A phenylalanine in a loop between two helices is the landmark of this site on NrdR, a transcriptional repressor from Thermotogales. The binder is a helical minibinder of 91 residues. All structures and outcomes here are computed, not measured: each complex is predicted and then assessed at its interface.

Target sequence: MRCPFCGYEDTRVLDSRELSEGRAIRRRRECPQCHARFTTYERYETGPITVIKKDGRREKFDRKKILNGLLKAFEKRPITVDDMERIVDNIVSQLQKSGTLEVPSELIGKLVMEELRKVDQVAYVRFASVYKDFREIDQFIEVIKELRNEGQI

Starting binder: SNLRRLENLRGILETVIMIVAKMERIAAADERELAENHGMSGAQREQRKADIAMLKRGLVELKGYIREVKAMIAAQEPIVRADMAALGAPQ

A model of the two together, with the target as the first chain:
């Protein structure tokens, strides 16, 4: 792989780690010319997934949008980027299993919340506050009650 | 661990406080619009009033949960202090 910083033709792999039960490989790389270190992720290519918004608009699925939402939800929480990547990989796998290439945005939000509920209660509430409409306050109350009933708080 | 539970309670408290503040701003903005927008139909005005009332009822309930979480934090803090004293670690 070419160095993204100086353009040297090849970079060396310092370390490889399987992620997401072998569905992805994380590699730490170093350029022998400029000595920059960087991380790459290797995943199979998904078919084009189209997200259908509530208003009927269509946009391409972008795992980076989900990851950015997780970064906000996990602010100051004890979680690694690799764990966030695993959460996104789980969601992508579930979308692929559905057998359709067009998914409603509501399904993606639901899958994210299901993953967060298993991992971190604070992140779960933070994401729910962004995902759910504030005018539907009963839904937010239900989220908090669920966390109480599970003994997590 | 008892420390982890305390940290989670504090994180939940911080988040719910921010949600309440945001919802109070929304309710205030909706009340201003209701008072100032004379183009609303009677039916639209009644729906907006109902929406505001529902927001305010939810705010009361969320503020109740804030009080409950604060009580849980207060109960948890001495437990964590005892754990740390047993380990001999200064805090």
């Amino acid at each position: 792989m070419r160095c993204p910083f100086c353009g040297y033709e090849d970079t060396r792999v310092l370390d490889s780690r399987e992620l997401s039960e072998g569905r992805a490989i994380r590699r730490r790389r170093e350029c022998p010319q400029c000595h920059a270190r960087f991380t790459t992720y290797e995943r199979y290519e998904t078919g084009p997934i189209t997200v259908i918004k509530k208003d009927g608009r269509r946009e391409k699925f972008d795992r980076k949008k989900i990851l950015n939402g997780l970064l906000k939800a996990f602010e100051k929480r004890p979680i690694t980027v690799d764990d966030m990547e695993r959460i996104v990989d789980n969601i992508v796998s579930q979308l692929q299993k559905s057998g359709t290439l067009e998914v409603p945005s509501e399904l993606i939000g639901k899958l994210v919340m299901e993953e967060l509920r298993k991992v971190d209660q604070v992140a779960y509430v933070r994401f729910a506050s962004v995902y759910k409409d504030f005018r539907e306050i009963d839904q937010f109350i239900e989220v908090i009650k669920e966390l109480r009933n599970e003994g997590q708080i | 661990s008892n420390l982890r539970r305390l940290e989670n309670l504090r994180g939940i408290l911080e988040t719910v406080i921010m949600i309440v503040a945001k919802m109070e701003r929304i309710a205030a903005a909706d009340e201003r619009e209701l008072a100032e927008n004379h183009g609303m139909s009677g039916a639209q005005r009644e729906q907006r009033k109902a929406d505001i009332a529902m927001l305010k009822r939810g705010l009361v309930e969320l503020k109740g949960y804030i009080r409950e979480v604060k009580a849980m934090i207060a109960a948890q803090e001495p437990i964590v202090r005892a754990d740390m004293a047993a380990l001999g670690a200064p805090q």

Each step mutates the template, meaning the best design so far. The first template is the starting binder, which cannot be placed on the target with confidence.

## Step 1: positions 30 and 54

D30E/M54W is predicted to destabilize the complex. It lengthens an acidic side chain on binder helix 1 and puts a bulky ring on helix 2. Neither design docks reliably, so contacts cannot explain the loss.

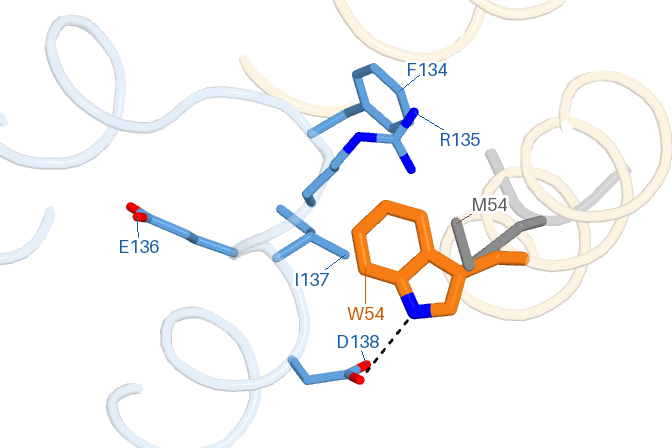
Binder M54W near target Phe134, Arg135 and Ile137, with the old side chain gray, the new one orange and target residues blue. In every panel, a dashed line is a polar contact in that particular model; the text follows the consensus of the predictions, so the two can differ.

## Step 2: positions 22 and 62

With K22R/L62Y, predicted binding is stronger, and this becomes the template. The binder now takes a definite position, with its Tyr62 against target Phe140 and its Arg22 grazing target Ser129 and Phe134. Aromatic packing may help, though neither mutation is tested alone.

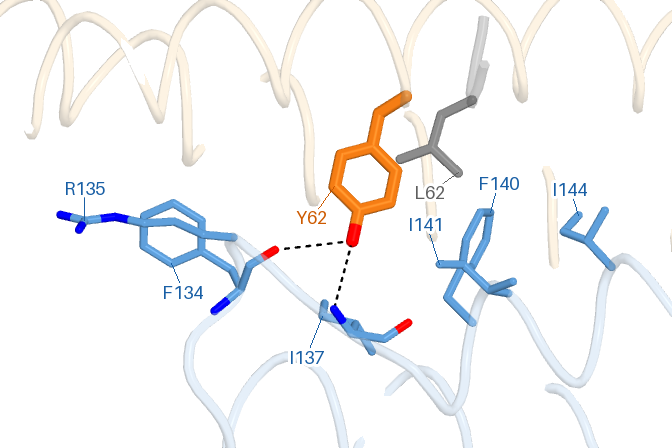
Binder L62Y beside target Ile137, Phe140 and Ile141.

## Step 3: positions 8 and 16

N8Y/V16M is predicted to destabilize the complex greatly. In the template, binder Asn8 hydrogen-bonds to target Arg77 and binder Val16 rests on target Phe140. The variant has no dependable placement, perhaps because one or both larger side chains do not fit.

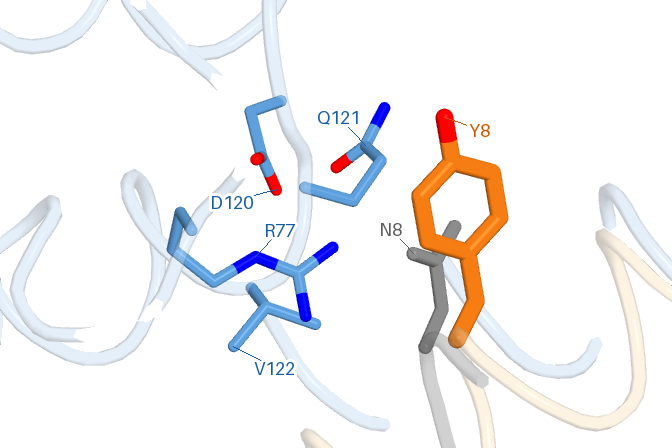
Binder N8Y near target Arg77 and Val122.

## Step 4: positions 19 and 23

Predicted binding is much weaker with I19Q/M23Y. The template's Ile19 and Met23 lie against target Ser129 and Phe134, respectively. Both replacements add polar groups, but the binder's position becomes uncertain, leaving the cause unclear.

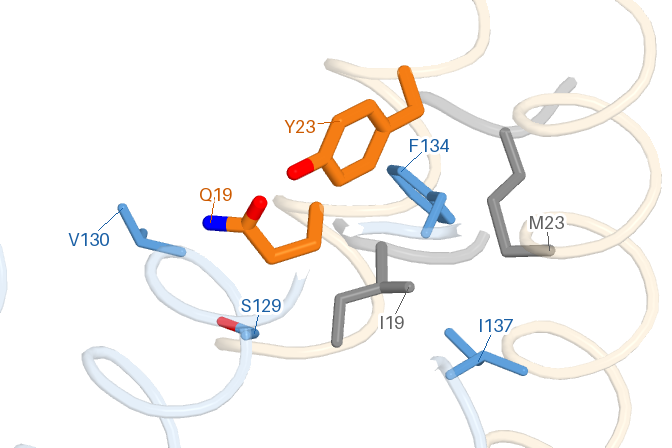
Binder I19Q/M23Y with target Ser129, Phe134 and Ile137.

## Step 5: positions 55 and 68

L55G/E68I sharply weakens predicted binding. It removes binder Leu55, which leans on target Arg135, and binder Glu68, which forms a salt bridge with target Arg148. No reliable docking remains. Either loss could matter, and glycine may also loosen helix 2.

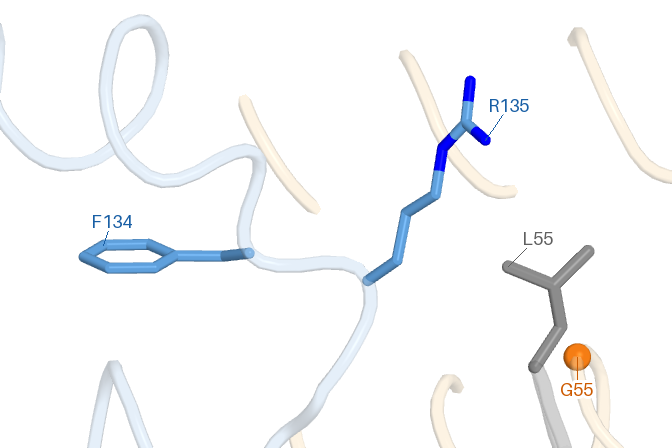
Binder L55G next to target Phe134 and Arg135.

## Step 6: positions 8, 15 and 62

N8D/T15V/Y62L leaves predicted binding about the same, so the template stays. Binder Asp8 makes a salt bridge to target Arg77 in place of a hydrogen bond, while the binder's Val15 and Leu62 add contacts with target Val125 and Ile141, respectively. However, the binder shifts: its Ile12 and Val16 leave target Phe140, and its Glu14 loses a salt bridge to target Arg126. Gains and losses may cancel.

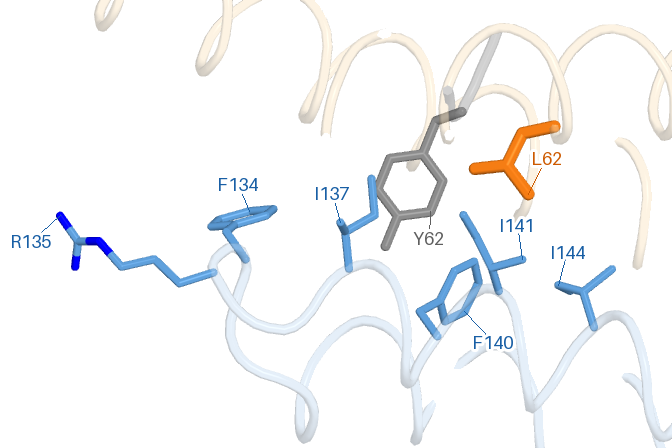
Binder Y62L among target Ile137, Phe140 and Ile141.

## Step 7: positions 23, 62 and 69

M23Y/Y62L/V69F is predicted to stabilize the complex greatly, and all three mutations are carried forward. The binder moves, and its Tyr23 hydrogen-bonds to the backbone of target Phe134 while touching target Ile137. Binder Leu62 meets target Ile137, Phe140 and Ile141, where tyrosine reaches only Phe140. Binder Phe69 covers target Ile144, Arg148 and Ile153, where valine merely brushes Ile144.

Fuller coverage of this largely hydrophobic surface probably explains the gain, but no single mutation can take the credit. M23Y is also part of the unfavorable pair in step 4, so its context may matter.

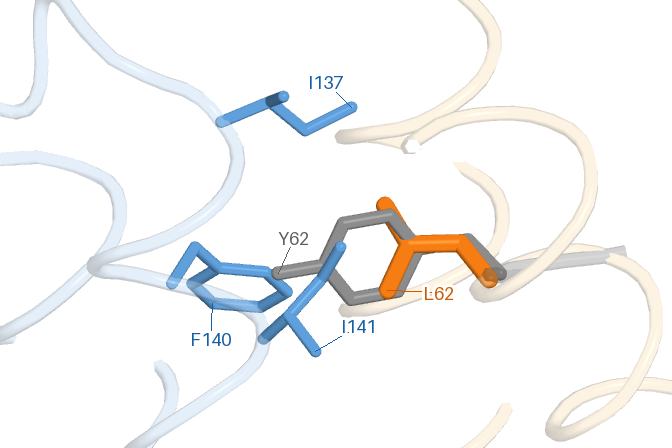
Binder Y62L with target Ile137, Phe140 and Ile141, the old binder overlaid on the new pose.

## Step 8: positions 19 and 68

I19Q/E68Q gives stronger predicted binding and becomes the template. Binder Gln19 keeps isoleucine's contacts with target Ser129 and Phe140, while binder Gln68 trades a salt bridge with target Arg148 for a hydrogen bond. Elsewhere, the hydrogen bond from binder Tyr23 moves to the backbone of target Arg135, binder Tyr65 reaches target Lys145, and binder Arg22 approaches the similarly charged target Arg135. These mixed changes do not clearly explain the improvement.

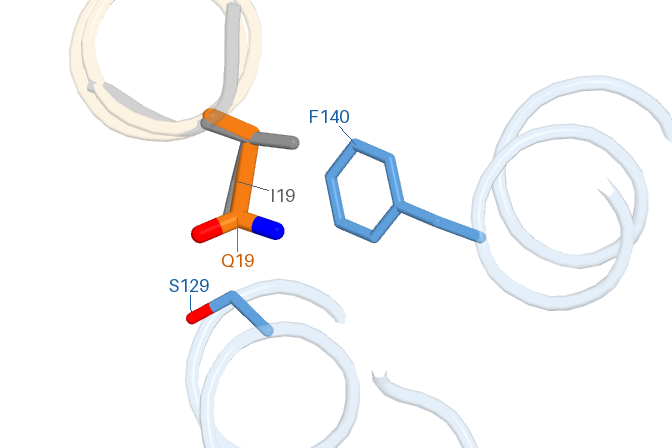
Binder I19Q beside target Ser129 and Phe140.

## Step 9: positions 12 and 23

I12L/Y23R is predicted to destabilize the complex severely. Binder Leu12 touches target Val122, Val125 and Ile153, just as isoleucine does. Binder Arg23 still bonds to the target loop's backbone, now at Phe134, but lacks tyrosine's contacts with target Glu136 and Phe140. A positive charge may suit this partly hydrophobic spot near target Arg135 poorly, although leucine's different shape could contribute.

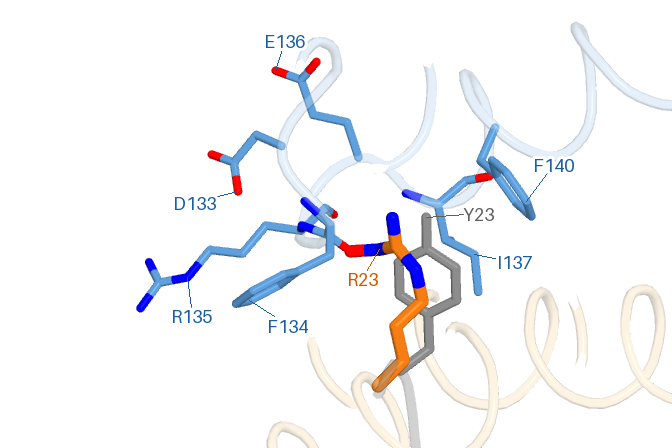
Binder Y23R near target Phe134, Arg135, Ile137 and Phe140.

## Step 10: positions 12 and 69

Predicted binding is far weaker after I12N/F69I. Binder Asn12 loses target Val125 and brings an amide into nonpolar surroundings. Binder Ile69 keeps target Ile153 but falls short of target Ile144 and Arg148. Both mutations thin the packing at the same end of the interface, which plausibly accounts for the drop.

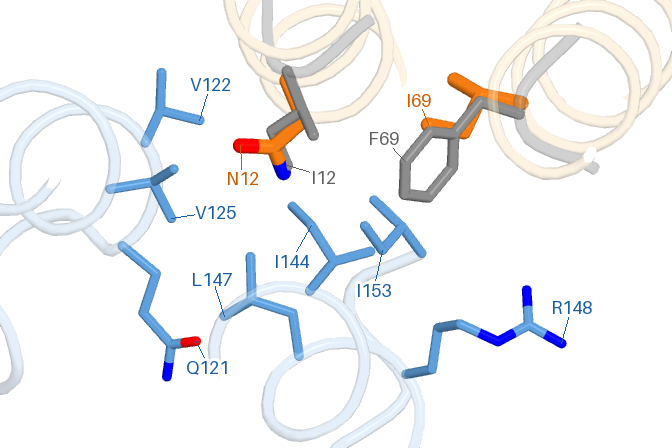
Binder I12N/F69I with target Val122, Val125, Ile144, Arg148 and Ile153.

## Step 11: positions 23 and 59

Y23M/L59F weakens predicted binding. Binder Met23 retains only target Ile137, giving up tyrosine's backbone hydrogen bond and its contacts with target Glu136 and Phe140. Binder Phe59 finds no lasting partner, whereas leucine grazes target Ile137. The smaller footprint at position 23 is a possible cause.

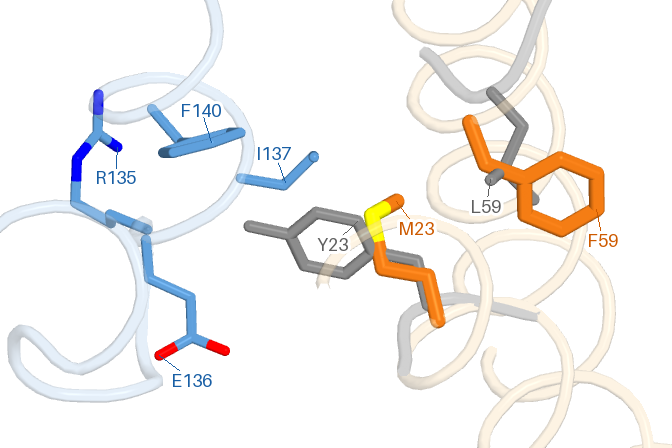
Binder Y23M/L59F near target Arg135, Glu136, Ile137 and Phe140.

## Step 12: positions 16 and 68

V16F/Q68Y is predicted to destabilize the complex substantially. Binder Phe16 meets the same target residues as valine, Phe140 and Ile144, and binder Tyr68 lies against target Arg148 without glutamine's hydrogen bond. Binder Ile12 also loses target Ile153, and binder Tyr23 loses its backbone bond, suggesting that the added bulk disturbs the fit.

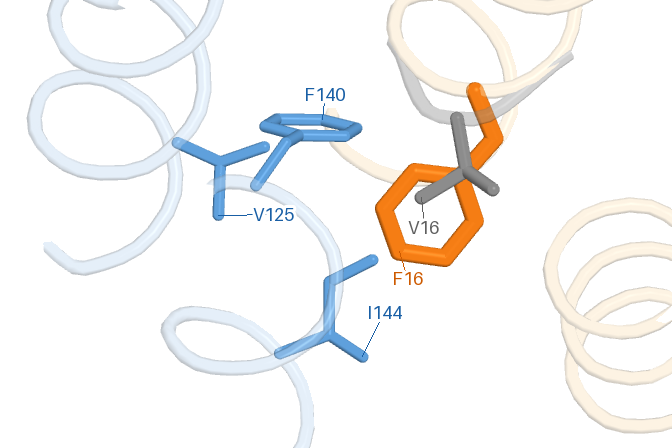
Binder V16F among target Val125, Phe140 and Ile144.

## Step 13: positions 16, 22 and 62

With V16I/R22Y/L62E, predicted binding is much weaker. Binder Ile16 keeps valine's partners, and binder Tyr22 removes a positive charge near target Arg135 without making a stable contact. Binder Glu62 takes leucine's place against target Ile137, Phe140 and Ile141. Burying a carboxylate in that hydrophobic patch is the likeliest cost, though it is not tested separately.

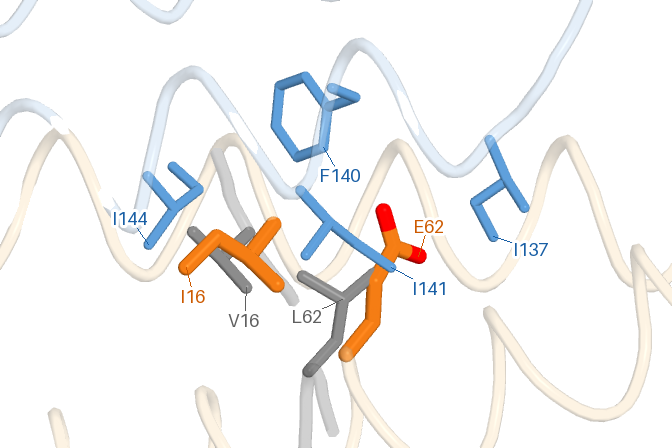
Binder V16I/L62E with target Ile137, Phe140, Ile141 and Ile144.

## Step 14: positions 4 and 55

R4V/L55M makes little difference to predicted binding and is not kept. Binder Val4 loses arginine's faint contact with target Pro78, and binder Met55 touches target Ile137 more lightly than leucine does. Both contacts appear to be peripheral in this template.

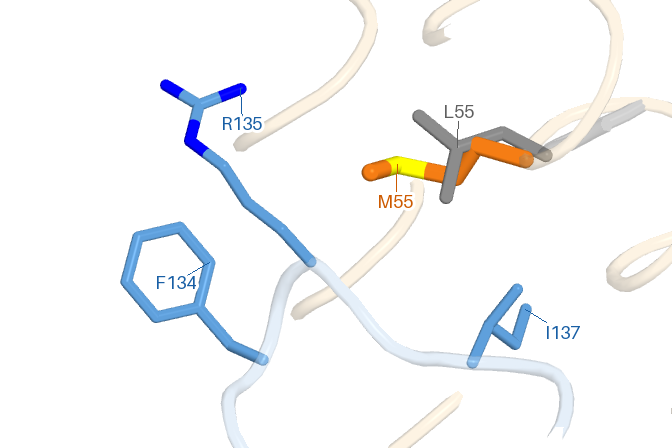
Binder L55M near target Phe134, Arg135 and Ile137.

## Step 15: positions 19 and 62

Q19F/L62T leads to far weaker predicted binding. Binder Phe19 adds a contact with target Ile137, but the small, polar binder Thr62 loses target Phe140 and only skims Ile137 and Ile141. The binder's Val16 and Tyr23 also part from target Ile144 and Ile137, respectively. Threonine may underfill the patch, while the new ring may displace its neighbors.

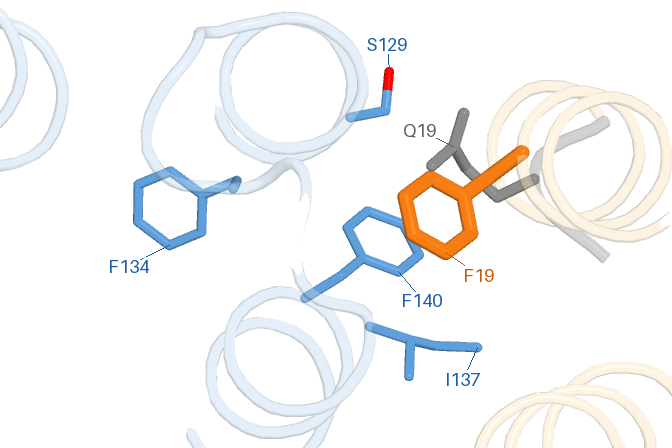
Binder Q19F beside target Ser129, Ile137 and Phe140.

## Step 16: positions 30 and 68

D30F/Q68E is predicted to stabilize the complex and is kept. Binder Phe30 reaches target Phe134, the loop phenylalanine, where aspartate has no consistent partner, and the binder's Tyr23 and Ile26 join it around that ring. Binder Glu68 restores the salt bridge with target Arg148. Together these gains seem to outweigh the loss of Tyr23's backbone bond, but their separate shares are unknown.

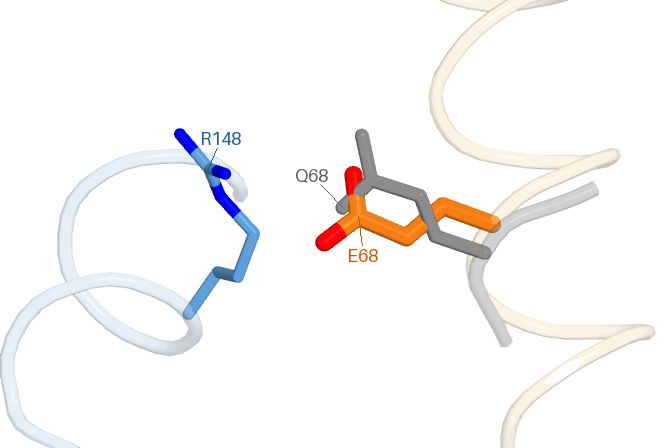
Binder Q68E with target Arg148.

## The best design

The step 16 variant is the best overall, with far stronger predicted binding than the start and a confidently modelled interface. It carries I19Q/K22R/M23Y/D30F/V69F, while binder positions 62 and 68 are back to their starting residues.

Final binder: SNLRRLENLRGILETVIMQVARYERIAAAFERELAENHGMSGAQREQRKADIAMLKRGLVELKGYIREFKAMIAAQEPIVRADMAALGAPQ

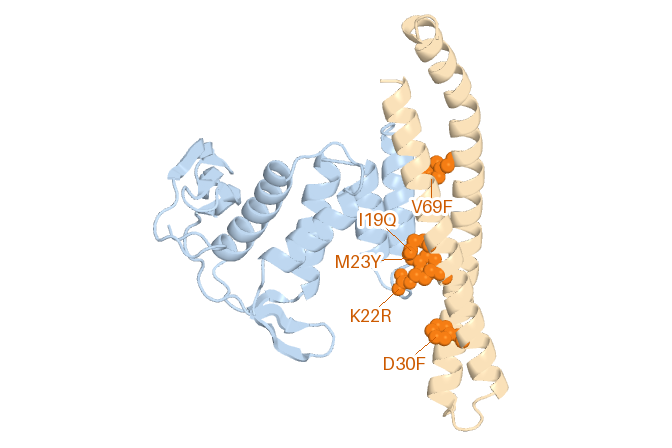
The whole final complex, with the target pale blue, the binder pale orange and side chains that differ from the start as orange spheres.

## What this target wants

The predictions favor close hydrophobic cover of target Ile137, Phe140, Ile141 and Ile144, using leucine at binder position 62, a compact valine at 16 and phenylalanine at 69. Binder Ile12 extends this cover to target Val122, Val125 and Ile153. Around target Phe134, they favor aromatic side chains at binder positions 23 and 30, with Ile26 between them.

Polar contacts complete the best model: binder Asn8 bonds to target Arg77, binder Gln19 to the backbone of target Ser129, and the binder's Glu61 and Glu68 pair with target Lys145 and Arg148. Glutamine at 68 also appears acceptable.

The predictions disfavor variants with a charged or small polar residue at binder position 62, much more bulk at 16, arginine at 23, glycine at 55, reduced packing at 12 and 69, or isoleucine or tyrosine at 68. Because the mutations come in groups, each of these preferences remains an inference.